# Tuning an antibody Fv against a Frondihabitans immunity protein

The starting design is an antibody Fv directed at immunity protein 8 of a polymorphic toxin system from an unclassified Frondihabitans, or possibly one domain of it.

Target: MTSQWTVQRFFDEIVPSAVLPAIATLLTPSERASVRIRIVDWEGADVSGETPIGENELMLEVTVLGEACGQYLFAPESVEEFERRFYNGLQDFISESTFGWGQLRGPVLPLSLDES

Starting Fv: VH: EVKLHQSGAELVNPGASVKISCKAPGYPFTIFYIEWVKQRPGHGLEWIGEIDLKYGETNYNEKFKDKATFTADTSSNTAYMQLSSLTSDDSAVYYCAKDNYKYWGQGTTVTVSS VL: DIELTQSPSSMYASLGERVTITCKASQDIGKDLNWFQQKPGKSPKTLIYHASLLKDGVPSRFSGSGSGQDYSLIISSLEFEDMGIYYCLQTYSFPLTFGGGTKLELK

Co-folded model of the target and the binder:
């Protein structure tokens, strides 16, 4: 993602293409049914949809069964880099959560995309 | 306080359709599923399916795939379930629920007349 | 489909008695199990989610336990208002399925 992305555009395009698939892969129906997604600043306050990604230290906050994790929204960062970082971060969060303690769920994504 | 408000009772003819609504509180960048459940008198509870109120993603119980159709109106935070080709077996109380069933609607009674 | 078998299907109990209702799943469901109470003419009321988490406002005499395939709802000291039908629901995998219910009656 570049500084040309806004919060609204991220929510409309990246959340359904990258965030929701990771949630569907890693969470059970009950856990997924409890999910709350917020895009907030670093203090946890709501932000406007016009806010550019990379300003105000924006976070994607994901709450599952009342437990929350947050992932910074970097600029620049490619959509593909974000997808992998989010998936891995959610996987780690689940393993440390009360509901998923010690579980390694879903396929383990490679750290790189078949490069040398 | 989370409250789910369902539309009122329906008395309908066999072969007709009915559309039940479930209105939820506002969802600023918060999404997820409204669950639909059927309860017939003397029978247990059956999961019909669910719909995502923001993006309209659906999951249906195969048993109800040809009976129920879910839609959503994001601007009013309202989920809809349409039941088609009604028969007496469709006479039931229908519930919506959210947040892993922590909150339930009050129920909508559908009665299919003879 | 995951089957949930509740036991007993009905029971009688006295005020102040400890009541245990069980729900057995046909496979491991990872604690993705909810417990509900339903009184005649009312919508279900959620008591327990994720096997053991008490919903806010539910009396502390209710508790849930279990893992894998075996789950229990416990009422530590039965009160008159606890009469009704109790259901379990697995939310581990589609299709979501309910137990057949346990009718709790005052002796």
């Amino acid at each position: 993602m570049t500084s040309q992305w806004t919060v609204q555009r991220f929510f409309d395009e990246i959340v359904p293409s990258a965030v929701l698939p990771a949630i569907a892969t890693l969470l059970t129906p009950s856990e997924r049914a409890s999910v709350r997604i917020r895009i907030v600043d670093w203090e946890g306050a709501d932000v406007s949809g016009e806010t550019p990604i990379g300003e105000n230290e924006l976070m994607l906050e994901v709450t599952v069964l009342g437990e929350a994790c947050g992932q910074y929204l970097f600029a620049p960062e490619s959509v593909e880099e974000f997808e992998r970082r989010f998936y891995n971060g959610l996987q780690d969060f689940i393993s440390e959560s009360t509901f998923g303690w010690g579980q390694l769920r879903g396929p383990v994504l490679p750290l790189s995309l078949d490069e040398s | 306080e989370v409250k789910l408000h369902q539309s009122g009772a329906e008395l309908v003819n066999p072969g007709a359709s009915v559309k039940i609504s479930c209105k939820a509180p506002g969802y600023p960048f918060t999404i997820f599923y409204i669950e639909w459940v059927k309860q017939r008198p003397g029978h247990g509870l059956e999961w019909i399916g669910e719909i995502d109120l923001k993006y309209g993603e659906t999951n249906y119980n195969e048993k109800f795939k040809d009976k129920a159709t879910f839609t959503a109106d994001t601007s009013s935070n309202t989920a809809y379930m349409q039941l088609s080709s009604l028969t007496s077996d469709d006479s039931a109380v229908y519930y919506c629920a959210k947040d892993n069933y922590k909150y339930w609607g009050q129920g909508t009674t559908v009665t299919v007349s003879s | 489909d995951i089957e949930l078998t509740q036991s007993p299907s009905s029971m009688y109990a006295s005020l102040g008695e400890r009541v245990t209702i069980t729900c057995k799943a046909s496979q491991d469901i990872g604690k993705d199990l909810n417990w509900f109470q339903q009184k005649p003419g009312k919508s279900p009321k959620t008591l327990i989610y994720h096997a053991s988490l008490l919903k806010d406002g539910v009396p502390s005499r209710f508790s849930g336990s279990g893992s894998g395939q075996d789950y229990s709802l416990i009422i530590s000291s039965l009160e008159f208002e606890d009469m009704g039908i109790y259901y379990c629901l697995q939310t581990y995998s589609f299709p979501l399925t309910f137990g057949g219910g346990t009718k709790l009656e005052l002796k």

Numbering is sequential along each chain. Binder residues carry VH or VL; unprefixed residues belong to the target. Every structure and outcome here comes from computation, with nothing measured in an assay.

VH CDR-H1 and CDR-H2 lie against a hydrophobic patch that includes F11, P16, L20 and I37. Nearby, VH Y33 and VH E50 engage R32, while the VL loops surround T28, P29 and S30. Each mutant is made from and compared with the reference, the best design so far.

## 1. What does VH T30→I do?

Prediction: Computed affinity falls sharply. VH T30, in CDR-H1, rests against R36. Isoleucine trades its hydroxyl for hydrocarbon, but the mutant has no reliable pose to reveal why this design suffers.

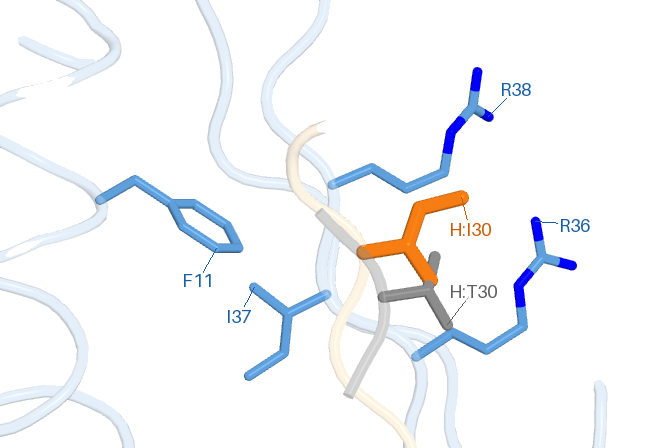
VH T30→I near F11, R36 and I37, with the old side chain gray, the new one orange and target residues blue. Only one of the repeated predictions is pictured each time, with dashes for its possible hydrogen bonds; the description keeps to bonds found in a majority of the models.

## 2. How does VH D99→Y/VL L96→W fare?

Prediction: The pair is expected to reduce affinity greatly. VH D99 grazes A33 and VL L96 sits against P29. With both enlarged, the Fv finds no convincing placement; crowding by either CDR3 substitution is plausible.

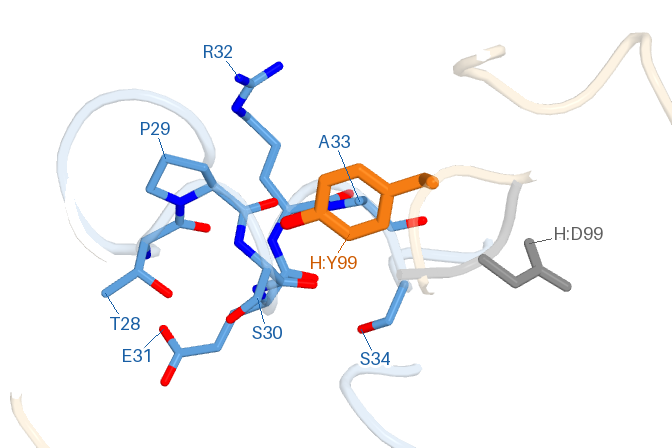
VH D99→Y laid onto the reference pose, beside target residues T28 to S34.

## 3. What follows from VH I31→M?

Prediction: Modelled affinity increases, making this the new reference. VH I31 contacts F11 and I37. Methionine touches L20 and I37 and adds a backbone hydrogen bond with I37, while VH Y55 picks up packing on F11. A longer, flexible side chain may fit this hydrophobic patch better, although the VH E50 salt bridge to R32 is lost.

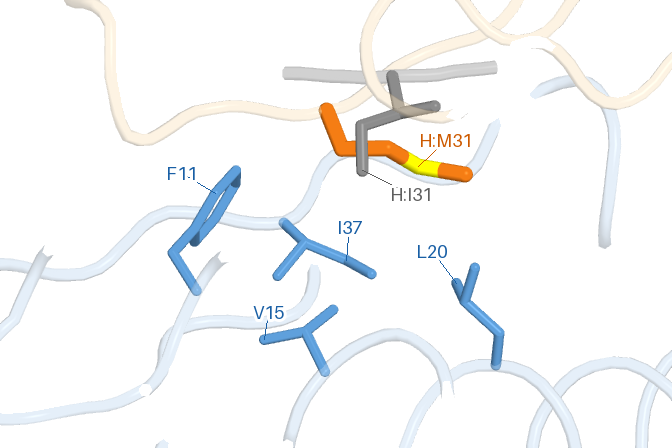
VH I31→M among F11, V15, L20 and I37.

## 4. What about VH F29→D/VL Y49→L?

Prediction: Predicted affinity rises, and both substitutions are kept. In the reference, VH F29 lies against V7, Q8, F11, S48 and G49; aspartate merely brushes R36. Framework residue VL 49 loses its contact with L65.

The pose shifts: VH E50 regains R32, VH N100 meets S30, and VH M31 reaches V35 but loses its backbone bond. The new seating may outweigh the lost packing, though neither substitution can be credited alone.

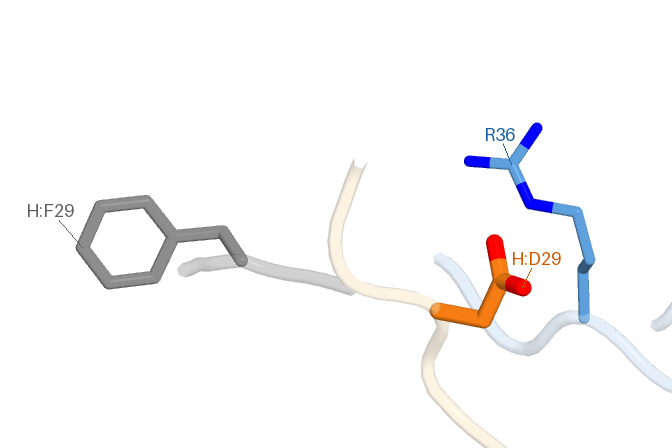
VH F29→D near R36, with the previous binder laid onto the new pose.

## 5. How does VH F32→D compare?

Prediction: This substitution is expected to enhance affinity and joins the reference. Neither side chain touches the target consistently, and VH T30 loses a hydrogen bond to the I37 backbone. The contacts leave the gain unexplained.

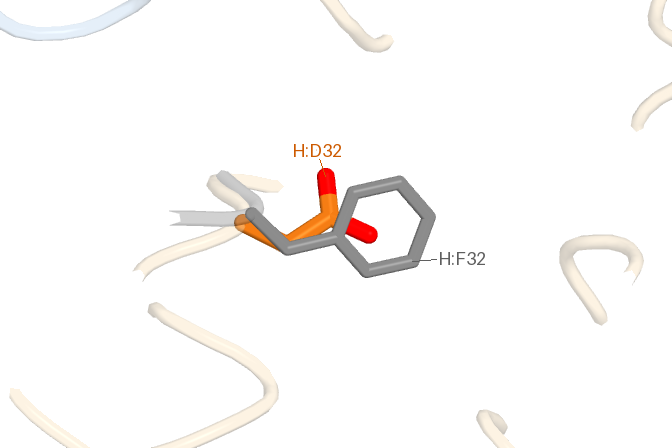
VH F32→D, with no target residue close enough to draw.

## 6. What does VH E50→V change?

Prediction: Predicted affinity decreases steeply. VH E50, in CDR-H2, forms a salt bridge with R32. Valine cannot, and no dependable pose emerges, suggesting that this charge pair helps seat the Fv.

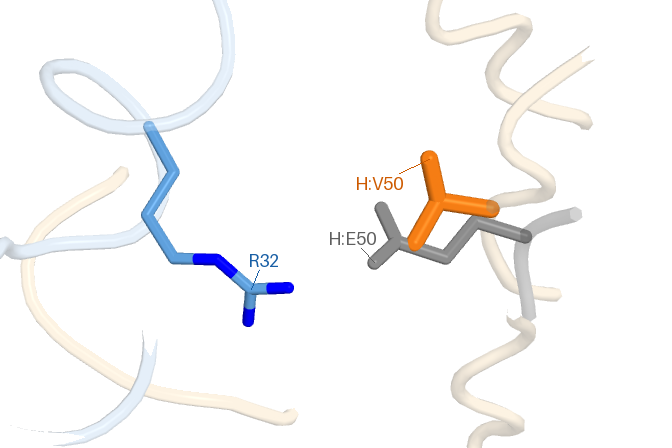
VH E50→V beside R32.

## 7. How does VH T30→I/VH D52→N fare?

Prediction: Computed affinity rises, and the pair enters the reference. VH residue 30 moves from R36 to F11 and I37, apt partners for isoleucine, as VH M31 lets go of I37. VH N52 skims L20, where the aspartate had no stable contact. VH E35 gains a salt bridge to R32, and VH N100 a hydrogen bond to S30.

VH T30→I also appears in mutant 1, so its effect seems to depend on context: VH N52, the intervening substitutions, or both.

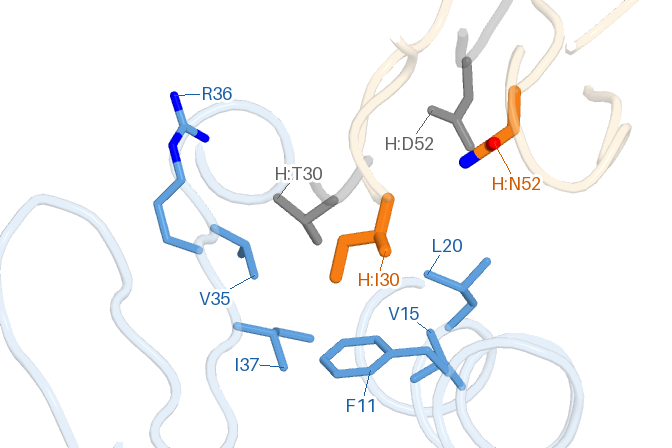
VH T30→I/VH D52→N with F11, L20, R36 and I37.

## 8. What follows from VH Y33→R/VH E50→A?

Prediction: Modelled affinity falls. A positive charge replaces the ring lying against R32, and the salt bridges from both VH E50 and VH E35 disappear. A new bridge between VH D29 and R36 apparently cannot compensate.

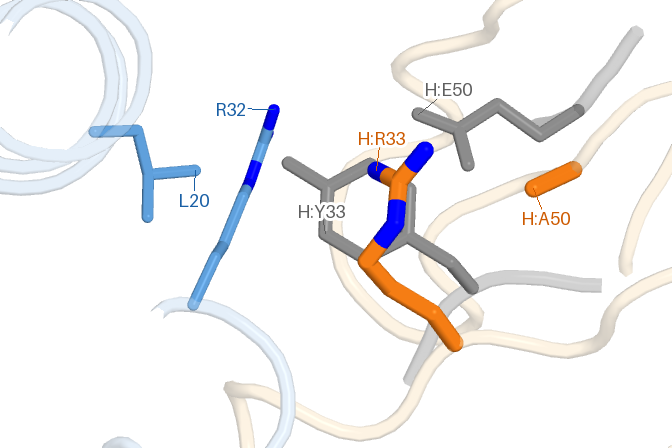
VH Y33→R/VH E50→A near L20 and R32.

## 9. What does VL T91→Y do?

Prediction: A large decrease in affinity is predicted. This CDR-L3 position keeps its packing and backbone hydrogen bond with S30. However, VH N100 loses S30 and VL D32 loses its bond to T28, so the ring may displace its neighbors.

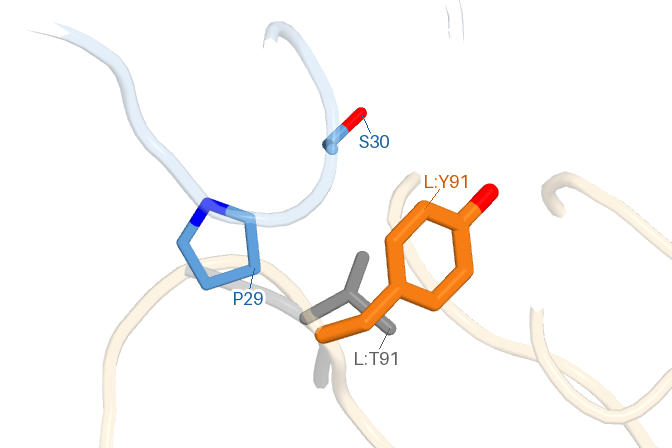
VL T91→Y beside P29 and S30.

## 10. How does VH E35→D/VL T91→I compare?

Prediction: Predicted affinity holds about level, so the reference stands. The shorter VH D35 no longer reaches R32. VL I91 preserves the S30 contacts and takes over P29 from VL L96. Both substitutions may be mild, or their effects may cancel.

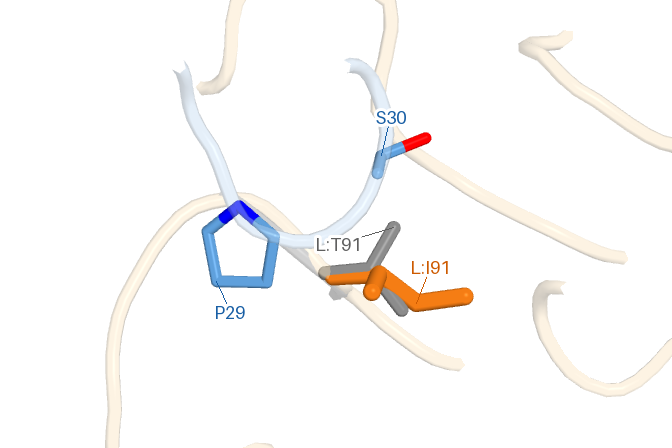
VL T91→I beside P29 and S30.

## 11. What about VH Y33→K?

Prediction: Computed affinity falls steeply. Lysine replaces tyrosine's packing on R32 with a like charge, and both glutamate salt bridges vanish. As in mutant 8, a cation here probably repels the arginine.

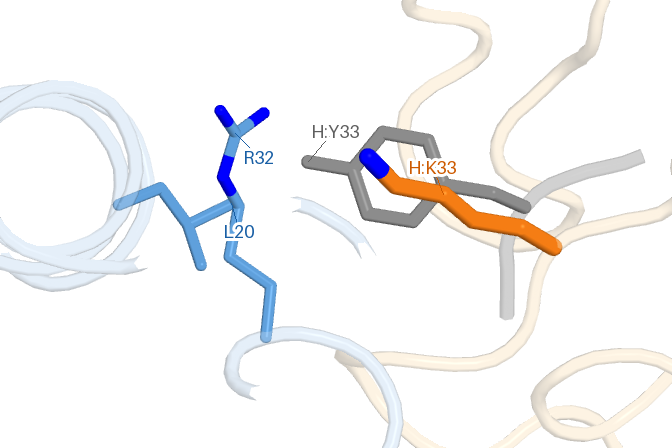
VH Y33→K near L20 and R32.

## 12. How does VL D32→L/VL S93→W fare?

Prediction: The pair is expected to reduce affinity severely. VL D32, in CDR-L1, hydrogen-bonds to T28 and S30 despite lying near the acidic E31; VL S93 only grazes P29. The mutant's placement is uncertain, and lost hydrogen bonds or tryptophan's bulk could be responsible.

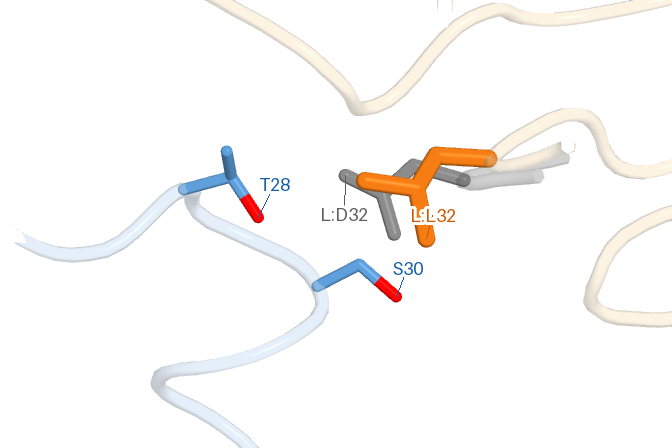
VL D32→L near T28 and S30.

## 13. What does VL Y92→N change?

Prediction: Modelled affinity is essentially unchanged, and the tyrosine stays. Its ring rests on T28, whereas asparagine only brushes T28 and P29. That packing seems to contribute little.

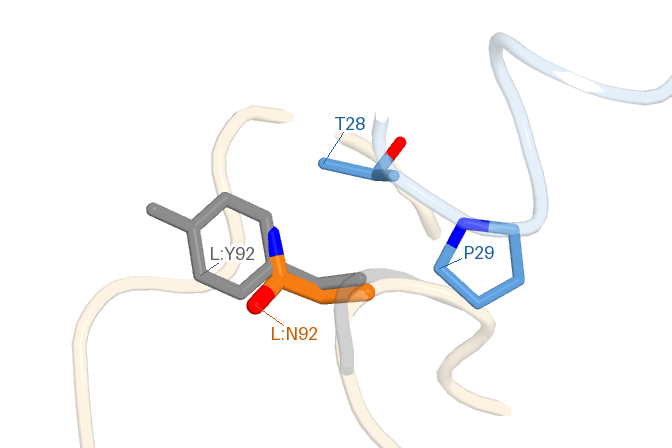
VL Y92→N beside T28 and P29.

## 14. What follows from VH Y55→K/VL D32→L?

Prediction: Predicted affinity decreases greatly. VH Y55 covers V15, P16 and L20 and hydrogen-bonds to the F11 backbone. Lysine lacks that broad ring, and leucine cannot supply VL D32's hydrogen bonds. No reliable pose remains, and either loss may be the cause.

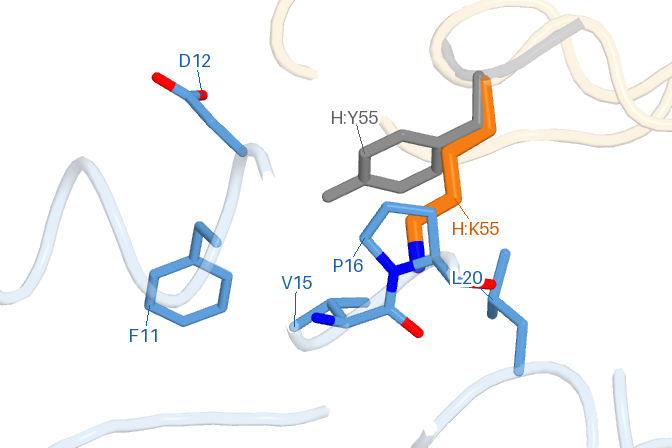
VH Y55→K laid onto the reference pose, near F11, V15, P16 and L20.

## 15. What does VH D29→N do?

Prediction: Computed affinity stays much the same, leaving the reference in place. Both residues touch R36 only lightly, so the negative charge appears dispensable.

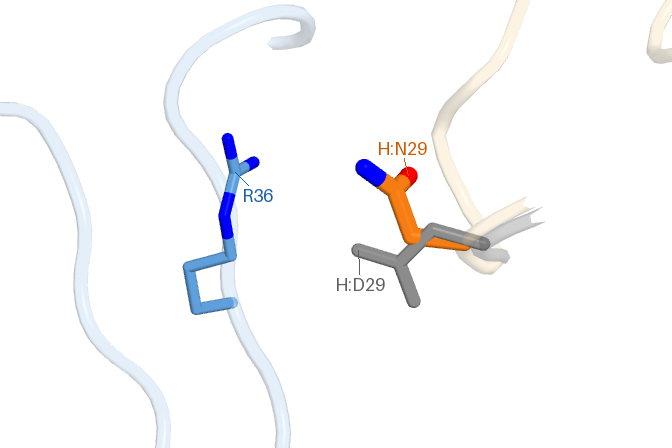
VH D29→N near R36.

## 16. How does VH Y55→R/VL T91→V compare?

Prediction: This mutant is expected to reduce affinity. Arginine retains only L20 among the tyrosine's partners, and VH I30 slips off F11 and I37. Valine preserves the S30 contacts, making the VH substitution the likelier cause, though it is not isolated.

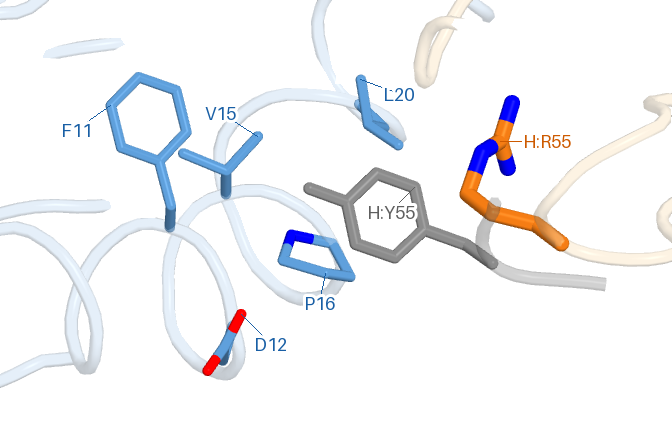
VH Y55→R near F11, V15, P16 and L20.

## 17. What about VL Y92→H?

Prediction: Modelled affinity scarcely moves, so histidine is not adopted. It lies against T28 as tyrosine does. VL D32 gains packing on T28, while VL H50 loses a hydrogen bond to S30. Again the position looks tolerant.

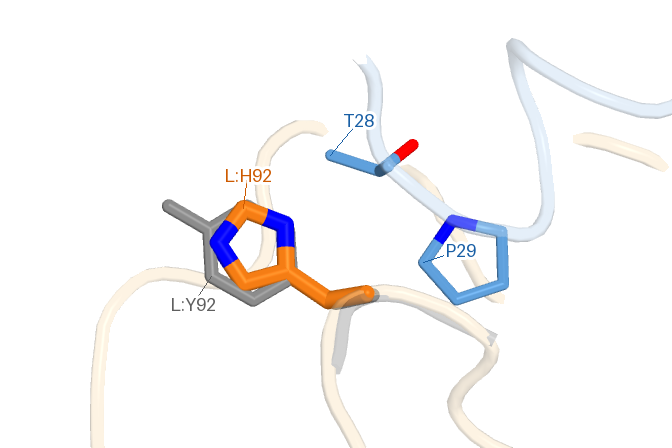
VL Y92→H beside T28 and P29.

## 18. How does VL T91→F/VL L96→I fare?

Prediction: Predicted affinity falls. Phenylalanine still touches S30 but loses the backbone hydrogen bond, and VL I96 makes only glancing contact with P29. VH N100 leaves S30 for the P29 backbone. This echoes mutant 9 and suggests crowding by the ring, although VL L96→I may contribute.

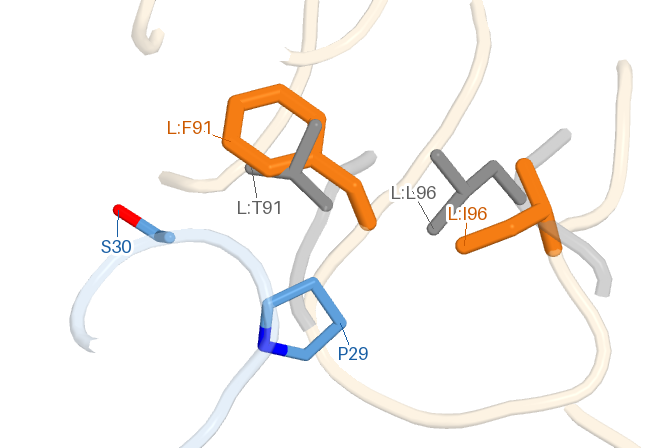
VL T91→F/VL L96→I around P29 and S30.

## What this target wants from a binder

The best design is mutant 7, with predicted affinity far above the start and a confidently modelled interface. It carries VH F29→D/T30→I/I31→M/F32→D/D52→N and VL Y49→L.

Final Fv: VH: EVKLHQSGAELVNPGASVKISCKAPGYPDIMDYIEWVKQRPGHGLEWIGEINLKYGETNYNEKFKDKATFTADTSSNTAYMQLSSLTSDDSAVYYCAKDNYKYWGQGTTVTVSS VL: DIELTQSPSSMYASLGERVTITCKASQDIGKDLNWFQQKPGKSPKTLILHASLLKDGVPSRFSGSGSGQDYSLIISSLEFEDMGIYYCLQTYSFPLTFGGGTKLELK

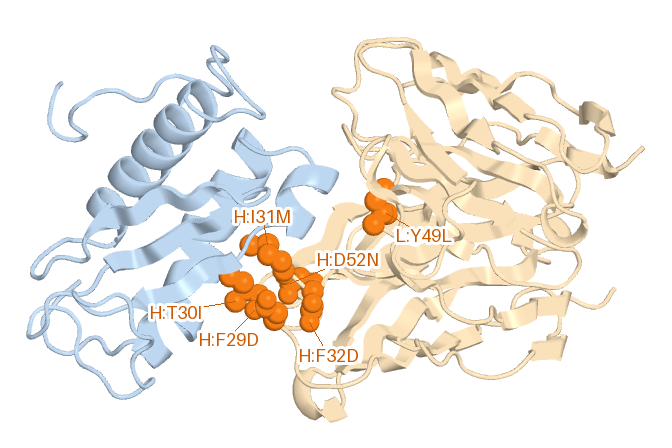
The whole final complex, target pale blue and binder pale orange, with side chains that differ from the start as orange spheres.

On the patch spanning F11, V15, P16, L20, V35 and I37, the predictions favor hydrophobic cover from VH M31, VH Y55 and, in this context, VH I30. Around R32 they favor the neutral ring of VH Y33 and acidic partners, with VH E50 apparently mattering more than VH E35. Around T28 and S30 they favor hydrogen bonds from VL D32, VH N100 and the backbone of a compact residue at VL 91, with VL F94 and VL L96 against P29. VL 92 tolerates asparagine or histidine, and VH 29 asparagine.

The predictions disfavor a positive charge at VH 33, removal of the VH 50 acid, and aromatic rings at VL 91. Cations at VH 55, leucine at VL 32, and large rings at VH 99, VL 93 or VL 96 also look unfavorable, but these are seen only in paired substitutions.